The target is bacterial spermidine N(1)-acetyltransferase.

Target sequence: MINLRPLNQDDLPIIMAWPPYAGDMEQMDYALRQDGWLAQYMDKPATHLFSAESDGELCAFTLLIETAPGEAELRIAIRGDRTGKGLGGEIMRQTLRTGFVAFKFDRIHLIVRKNNIRGIKLYQRLGFTERGELSKMIQGAMVDFYCMDLHKEDLVR

Starting minibinder sequence: SPSKEELRGEFERLVAAAMRSYEAAKAAFAEFRRKYEGRLSDHYLFSVEHNTASIQNAAARGKVNEDAIRRLYASLDQ

Computed backbone of the complex, before any changes:
């Protein structure tokens, strides 16, 4: 059972000690570490941070970063040894519902690596639609992304 | 359901606790939840927890999260 809760200070050392991502996910490892997403956003206004627990154990965190009135960027990181176990769908649904209902966003958007086929299919099943592409230099390599978004009325159960 | 004035007093207590420390914020919200579960929706309780935690996260770094404070007090109008 997934319990989404607000992220707090005691989560930081736990997340920073998570095992490194491997394979195609190695480029995501920076998000977990000293200059990663939590260091960047922990104290920012208009940024909302959540921890996800599976059976009481911290397994993921999510961010909703306000980018315009009624709009937020979603980021998600699942602990590497917990990926592929069907947790992503429920974590995403709880985060999206919080964004649309509690924060009254109209549109939530994300970017996803083109080689993350599992992630892309999950987002499509949730109702996300591809809207474009971009490339970023991450740790010395160009990485290609799809840009996807979801409007509140299009969230699939 | 609790009055707006009752909840305002509770929110003042939560903000003060969040400004003091993480442990104070955690204890203050736990008491709030015990008092109001079954009387306020789970969604409302989550919102209060989130804003309290956001206030404390900034306070721990020497900052004031005015957005989280504003959102907390805006929930009095729900």
């Amino acid at each position: 059972m997934i319990n989404l809760r607000p992220l707090n200070q005691d989560d930081l050392p736990i997340i920073m000690a998570w095992p490194p991502y491997a394979g195609d996910m190695e480029q995501m490892d920076y998000a977990l570490r000293q200059d990663g997403w939590l260091a960047q956003y922990m104290d920012k206004p208009a940024t909302h941070l959540f921890s996800a627990e599976s059976d009481g154990e911290l397994c993921a965190f999510t961010l909703l970063i306000e980018t315009a009135p009624g709009e937020a960027e979603l980021r998600i990181a699942i602990r590497g040894d917990r990926t592929g176990k069907g947790l992503g769908g429920e974590i995403m649904r709880q985060t999206l519902r919080t964004g649309f209902v509690a924060f009254k966003f109209d549109r939530i958007h994300l970017i996803v690596r083109k080689n993350n086929i599992r992630g892309i299919k999950l987002y499509q099943r949730l109702g996300f639609t591809e809207r474009g592409e971009l490339s970023k230099m991450i740790q010395g390599a160009m990485v290609d992304f799809y840009c996807m978004d979801l409007h509140k009325e299009d969230l699939v159960r | 359901s609790p009055s707006k004035e009752e909840l305002r007093g509770e929110f003042e207590r939560l903000v003060a606790a969040a400004m003091r420390s993480y442990e104070a914020a955690k204890a203050a919200f736990a008491e709030f939840r015990r008092k109001y579960e079954g009387r306020l929706s789970d969604h409302y309780l989550f919102s209060v927890e989130h804003n309290t935690a956001s206030i404390q996260n900034a306070a721990a770094r020497g900052k004031v999260n005015e957005d989280a404070i504003r959102r907390l007090y805006a929930s009095l109008d729900q």

All structures and binding outcomes described here are computational predictions, not measurements.

The first variant carries H50T and R61H in binder helix 3. Binder His50 hydrogen-bonds to target His48 amid Pro6, Phe50 and Phe103, while binder Arg61 rests against target Met42 and Asp43. The variant ranks lower than the start, which remains the current lead. No reliable complex emerges; the shorter side chains may fail to reach their partners.

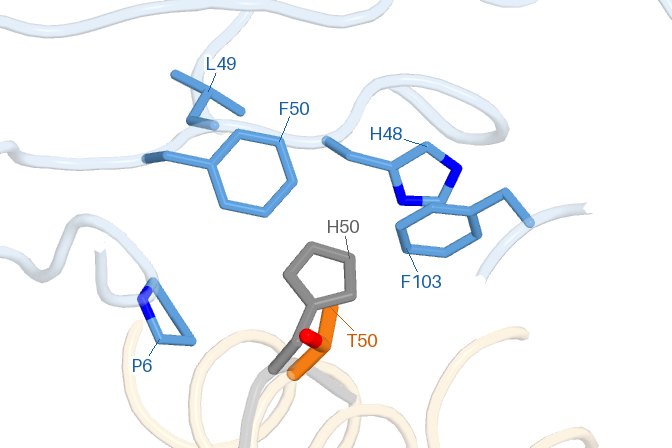
H50T beside target Pro6, His48, Phe50 and Phe103, with the old side chain gray, the new one orange and target residues blue. Each close-up shows one of several predicted models, with close polar atoms joined by dashes; the text counts only contacts that most of the models share.

Q56M and N57H alter neighbors in helix 3, where Gln56 grazes target Gln9 and Asn57 touches target Met42 and hydrogen-bonds to the Leu7 backbone. Predicted affinity falls sharply. The binder cannot be placed with confidence, so loss of that backbone bond is only a possible cause.

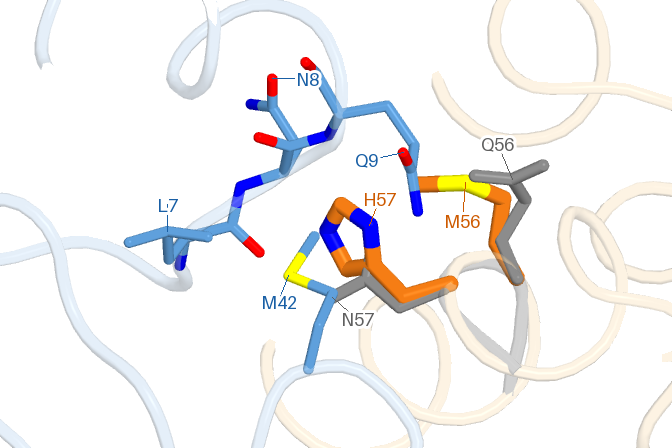
N57H and Q56M, overlaid on the earlier pose, near target Leu7, Gln9 and Met42.

The next variant combines E49L, at a glutamate lying against target Pro6, with N65F, at a loop asparagine that brushes target Lys44 and Pro45. It ranks far lower. Its binding mode is uncertain, and the modest original contacts do not explain so large a drop.

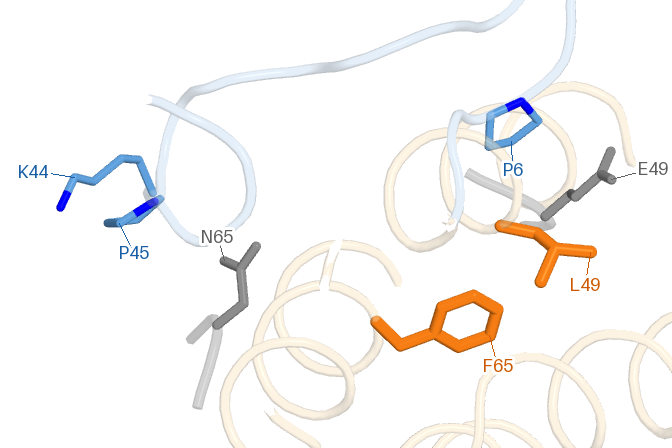
N65F and E49L, overlaid on the earlier pose, with target Pro6, Lys44 and Pro45.

F46N replaces a helix 3 ring nestled against target Arg5, Pro6 and Phe50, and N57L replaces the asparagine bonded to target Leu7. The pair is predicted to impair binding. No dependable pose results; lost aromatic packing and leucine's inability to form side-chain hydrogen bonds could both contribute.

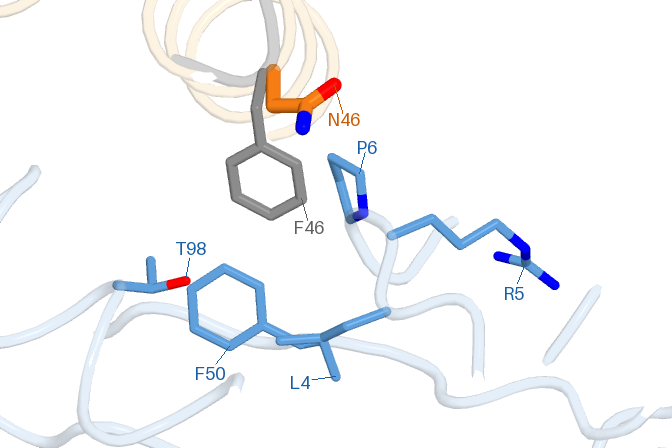
F46N, superimposed on the earlier pose, beside target Arg5, Pro6 and Phe50.

Y22F changes a helix 2 tyrosine that hydrogen-bonds to target Asn8 and touches Asp10, while R61D changes the arginine beside target Met42 and Asp43. Predicted affinity falls steeply, and the model finds no convincing complex. Phenylalanine lacks the bonding hydroxyl, and the new aspartate may repel target Asp43.

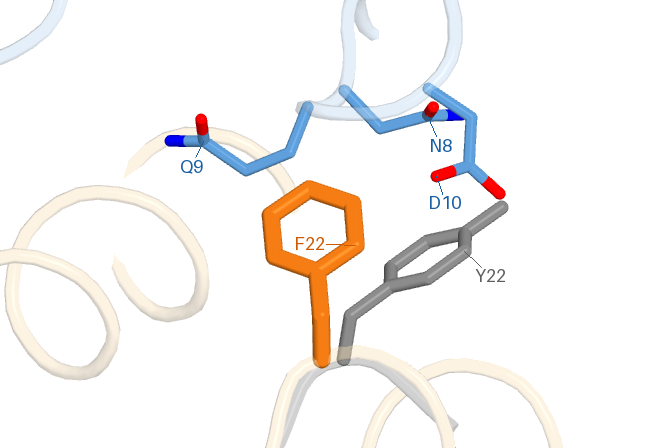
Y22F, superimposed on the earlier pose, near target Asn8, Gln9 and Asp10.

Y22N and N57R revisit the tyrosine facing target Asn8 and Asp10 and the asparagine facing target Leu7 and Met42. This variant ranks far higher and becomes the current lead. Binder Asn22 hydrogen-bonds to both Asn8 and Asp10, and binder Arg57 bonds to the backbones of Leu7 and Met42. Both touch target Gln9, and the arginine also reaches target Leu49. The richer polar network probably underlies the gain, though neither mutation is tested alone.

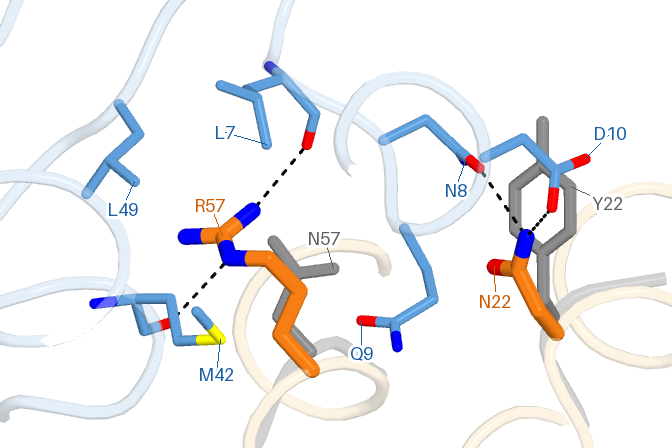
N57R and Y22N among target Leu7, Asn8, Gln9, Asp10, Met42 and Leu49.

On this background, H43D and A60L alter helix 3, where His43 leans on target Val101 and Ala60 only skims target Gln9. Predicted affinity rises, and both mutations are carried forward. Binder Asp43 forms a salt bridge with target Arg97, Leu60 lies against target Gln9, and binder Lys63 gains packing with the target's own Asp43. Charge pairing and fuller surface coverage may both help.

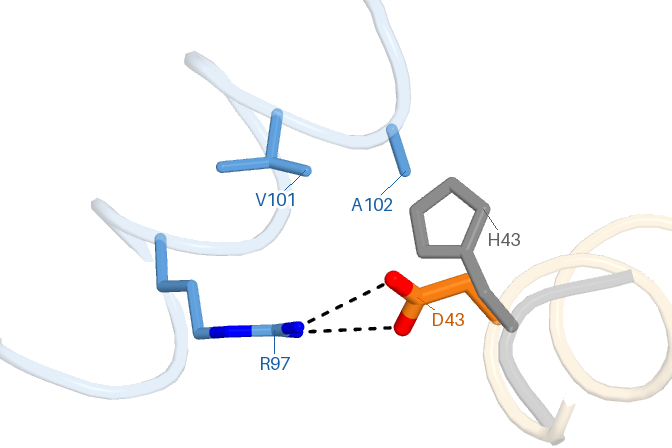
H43D with target Arg97, Val101 and Ala102.

K26R exchanges a helix 2 lysine that touches target Asn8 and pairs with Asp10, and N65D changes the loop residue bordering target Lys44 and Pro45. The variant ranks far below the current lead. Arg26 keeps the lysine's contacts, but Asp65 has no stable partner, and binder Arg57 and Asp67 lose packing. The binder may have shifted, although the responsible mutation is unclear.

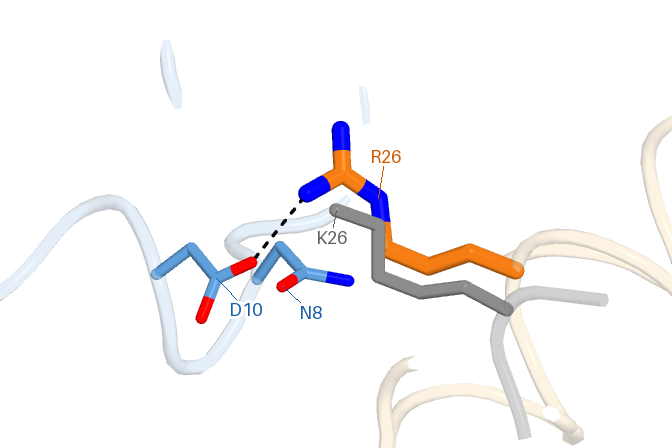
K26R facing target Asn8 and Asp10.

S47L in helix 3 and S75L in helix 4 replace serines that make no lasting contact with the target. Together they are predicted to improve binding, and both join the current lead. Leu47 settles against target Ala102 and Phe103, binder Asp43 also reaches Ala102, and Leu75 stays unengaged. Covering this nonpolar patch is a plausible benefit, but an indirect contribution from Leu75 cannot be excluded.

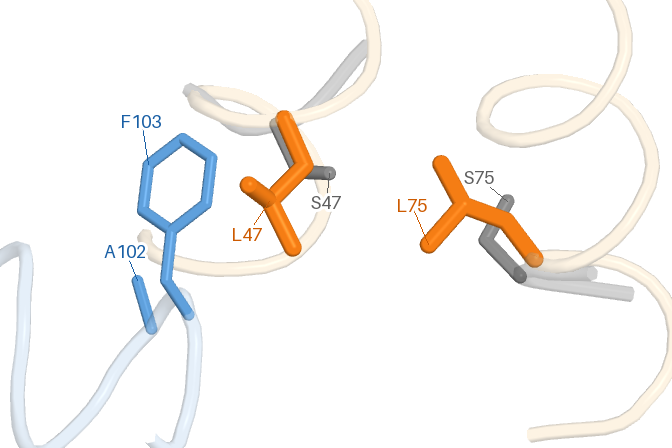
S47L and S75L, shown with target Ala102 and Phe103.

D43E lengthens the binder aspartate that pairs with target Arg97 and touches Ala102, while L60M replaces the leucine on target Gln9. Predicted affinity is essentially unchanged, so the current lead stays. Glu43 lacks the salt bridge and merely grazes target Val101, while Met60 keeps the Gln9 contact. The bridge may be dispensable, or added packing by binder His50 and Arg57 may offset its loss.

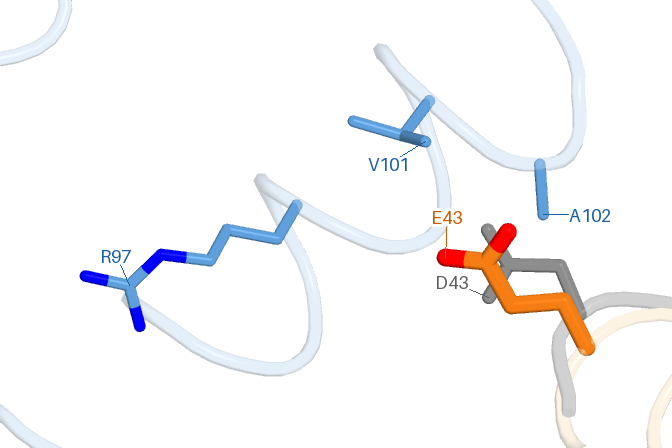
D43E near target Arg97, Val101 and Ala102.

A58G affects a helix 3 alanine just within reach of target Asp43, and R71P a helix 4 arginine that contacts target His48 and forms a salt bridge with Glu66. The variant ranks lower. Neither new residue holds a target contact, and binder Arg57 and Asp67 lose their bonds to the backbones of target Met42 and Ala46, respectively. Glycine and proline tend to destabilize helices, which may compound these losses.

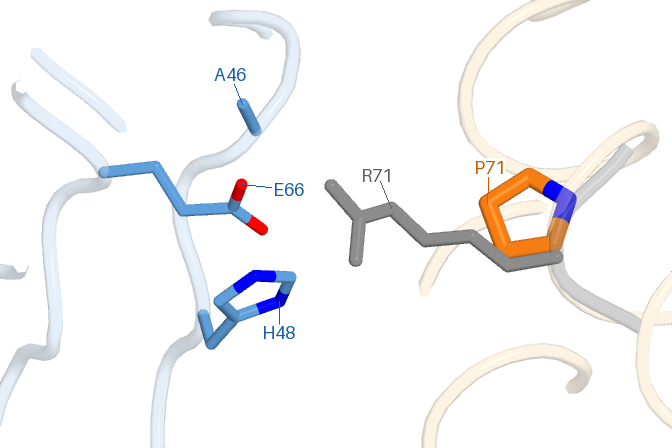
R71P beside target Ala46, His48 and Glu66.

E49Q and H50F change adjacent binder residues that both rest on target Pro6, the histidine also engaging target His48 and Phe103. The pair is predicted to impair binding severely. No trustworthy pose is obtained, but phenylalanine cannot reproduce the histidine's hydrogen bond, which may be part of the cause.

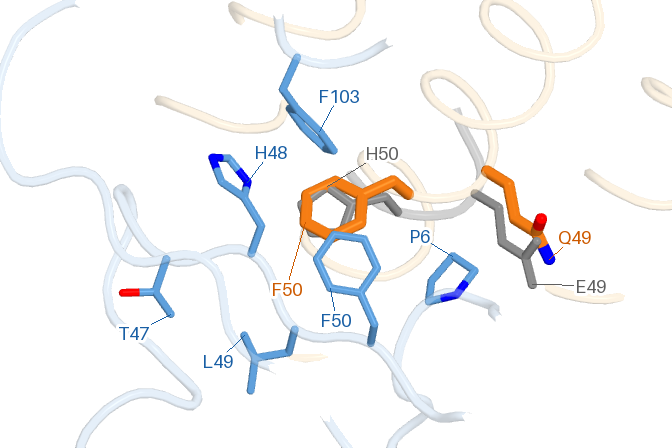
H50F and E49Q with target Pro6, His48, Phe50 and Phe103.

L47H and L60S substitute the binder leucines that cover target Ala102 and Phe103 in one case and Gln9 in the other. Predicted affinity falls. His47 retains both neighbors and adds a hydrogen bond to the Ala102 backbone, while Ser60 bonds to Gln9. These bonds may not repay the cost of stripping water from polar groups and giving up leucine packing.

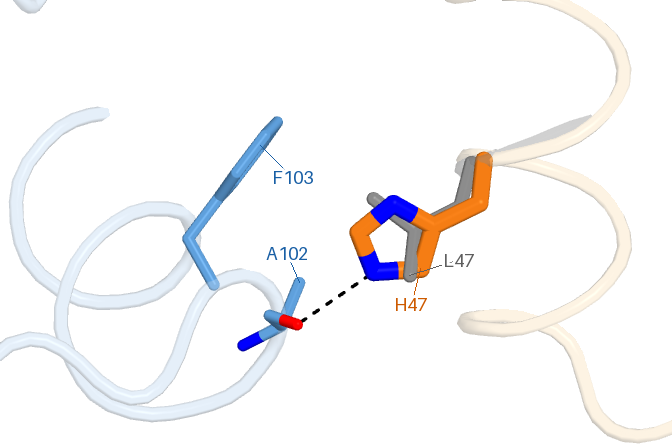
L47H against target Ala102 and Phe103.

H50S replaces the histidine bonded to target His48, and D67E extends a helix 4 aspartate that touches target Pro45 and bonds to the Ala46 backbone. This variant ranks below the current lead. Ser50 reaches only target Pro6, while Glu67 loses the backbone bond and approaches the like-charged target Glu66. An underfilled site and repulsion could both matter, as could reduced packing by binder Arg57.

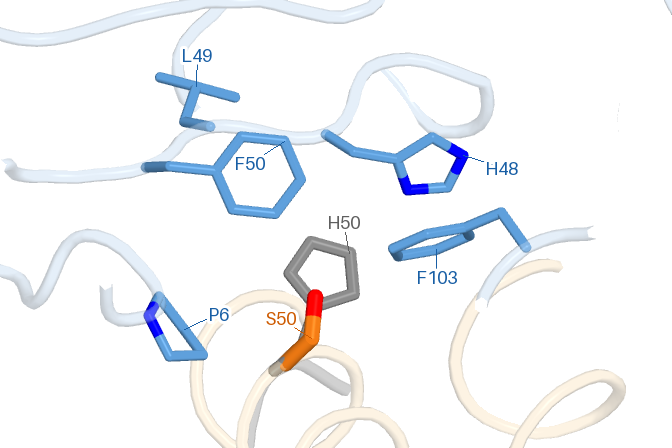
H50S near target Pro6, His48 and Phe103.

H50V and N65D change the same histidine and the loop asparagine that skirts target Asp43, Lys44 and Pro45. Predicted affinity falls by a wide margin. Val50 touches target Pro6 and Phe103 but loses His48, Asp65 finds no steady partner, and other contacts rearrange. Both variants containing N65D rank far lower, suggesting a sensitive loop, though that mutation is never isolated.

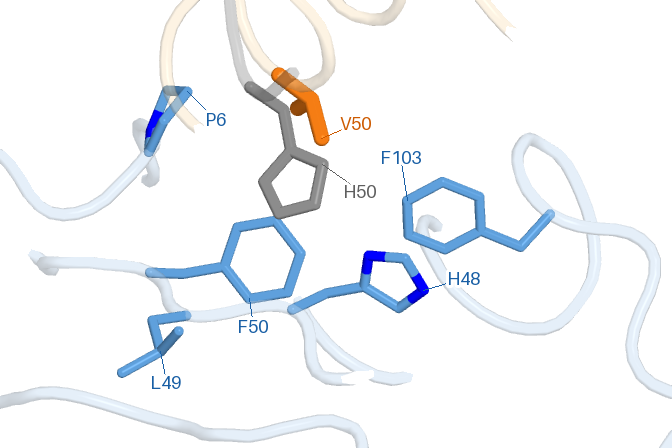
H50V beside target Pro6, His48 and Phe103.

L47G replaces the leucine over target Ala102 and Phe103, and H50F the histidine between target Pro6, His48 and Phe103. The variant ranks far lower and has no well-defined binding mode. Lost nonpolar coverage, a more flexible helix and the missing hydrogen bond are all possible reasons.

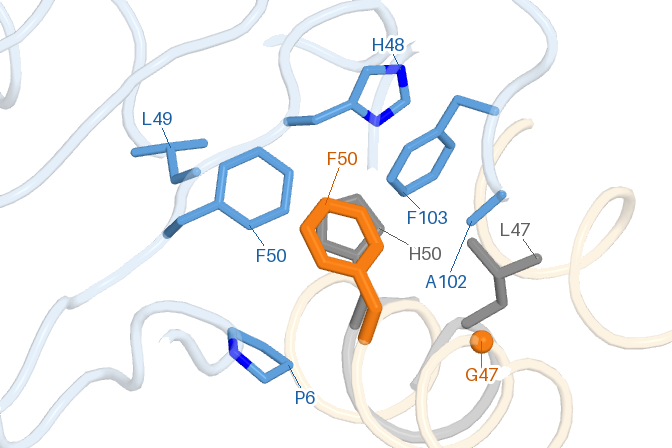
H50F and L47G with target Pro6, His48, Ala102 and Phe103.

The best design overall carries Y22N, H43D, S47L, N57R, A60L and S75L. It ranks far higher than the start and has a confidently predicted interface.

Its sequence is: SPSKEELRGEFERLVAAAMRSNEAAKAAFAEFRRKYEGRLSDDYLFLVEHNTASIQRAALRGKVNEDAIRRLYALLDQ

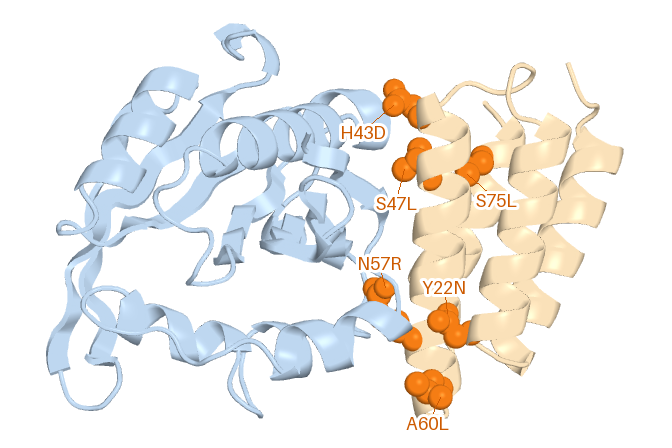
The whole final complex, with the target pale blue, the binder pale orange and side chains that differ from the start as orange spheres.

The predictions favor an interface carried by binder helix 3. It calls for an aromatic residue at position 46 against target Arg5, Pro6, Phe50 and Thr98, and leucine at 47 over target Ala102 and Phe103. Histidine at 50 combines ring packing with a hydrogen bond to target His48, and every variant replacing it ranks lower. Arginine at 57 reaches the backbones of target Leu7 and Met42, while leucine or methionine at 60 covers target Gln9. Position 43 accepts either acidic residue.

Around this core, the favored binder places Asn22 and Lys26 at target Asn8 and Asp10, Arg61 and Lys63 at target Asp43, Asp67 at the target Ala46 backbone, and Arg71 at target Glu66. The predictions disfavor glycine or proline in the contacting helices, polar replacements at 46, 47 and 60, added negative charge near the target's acidic residues, and the tested substitutions of binder Asn65. Because mutations come in pairs throughout, each single-position preference remains an inference.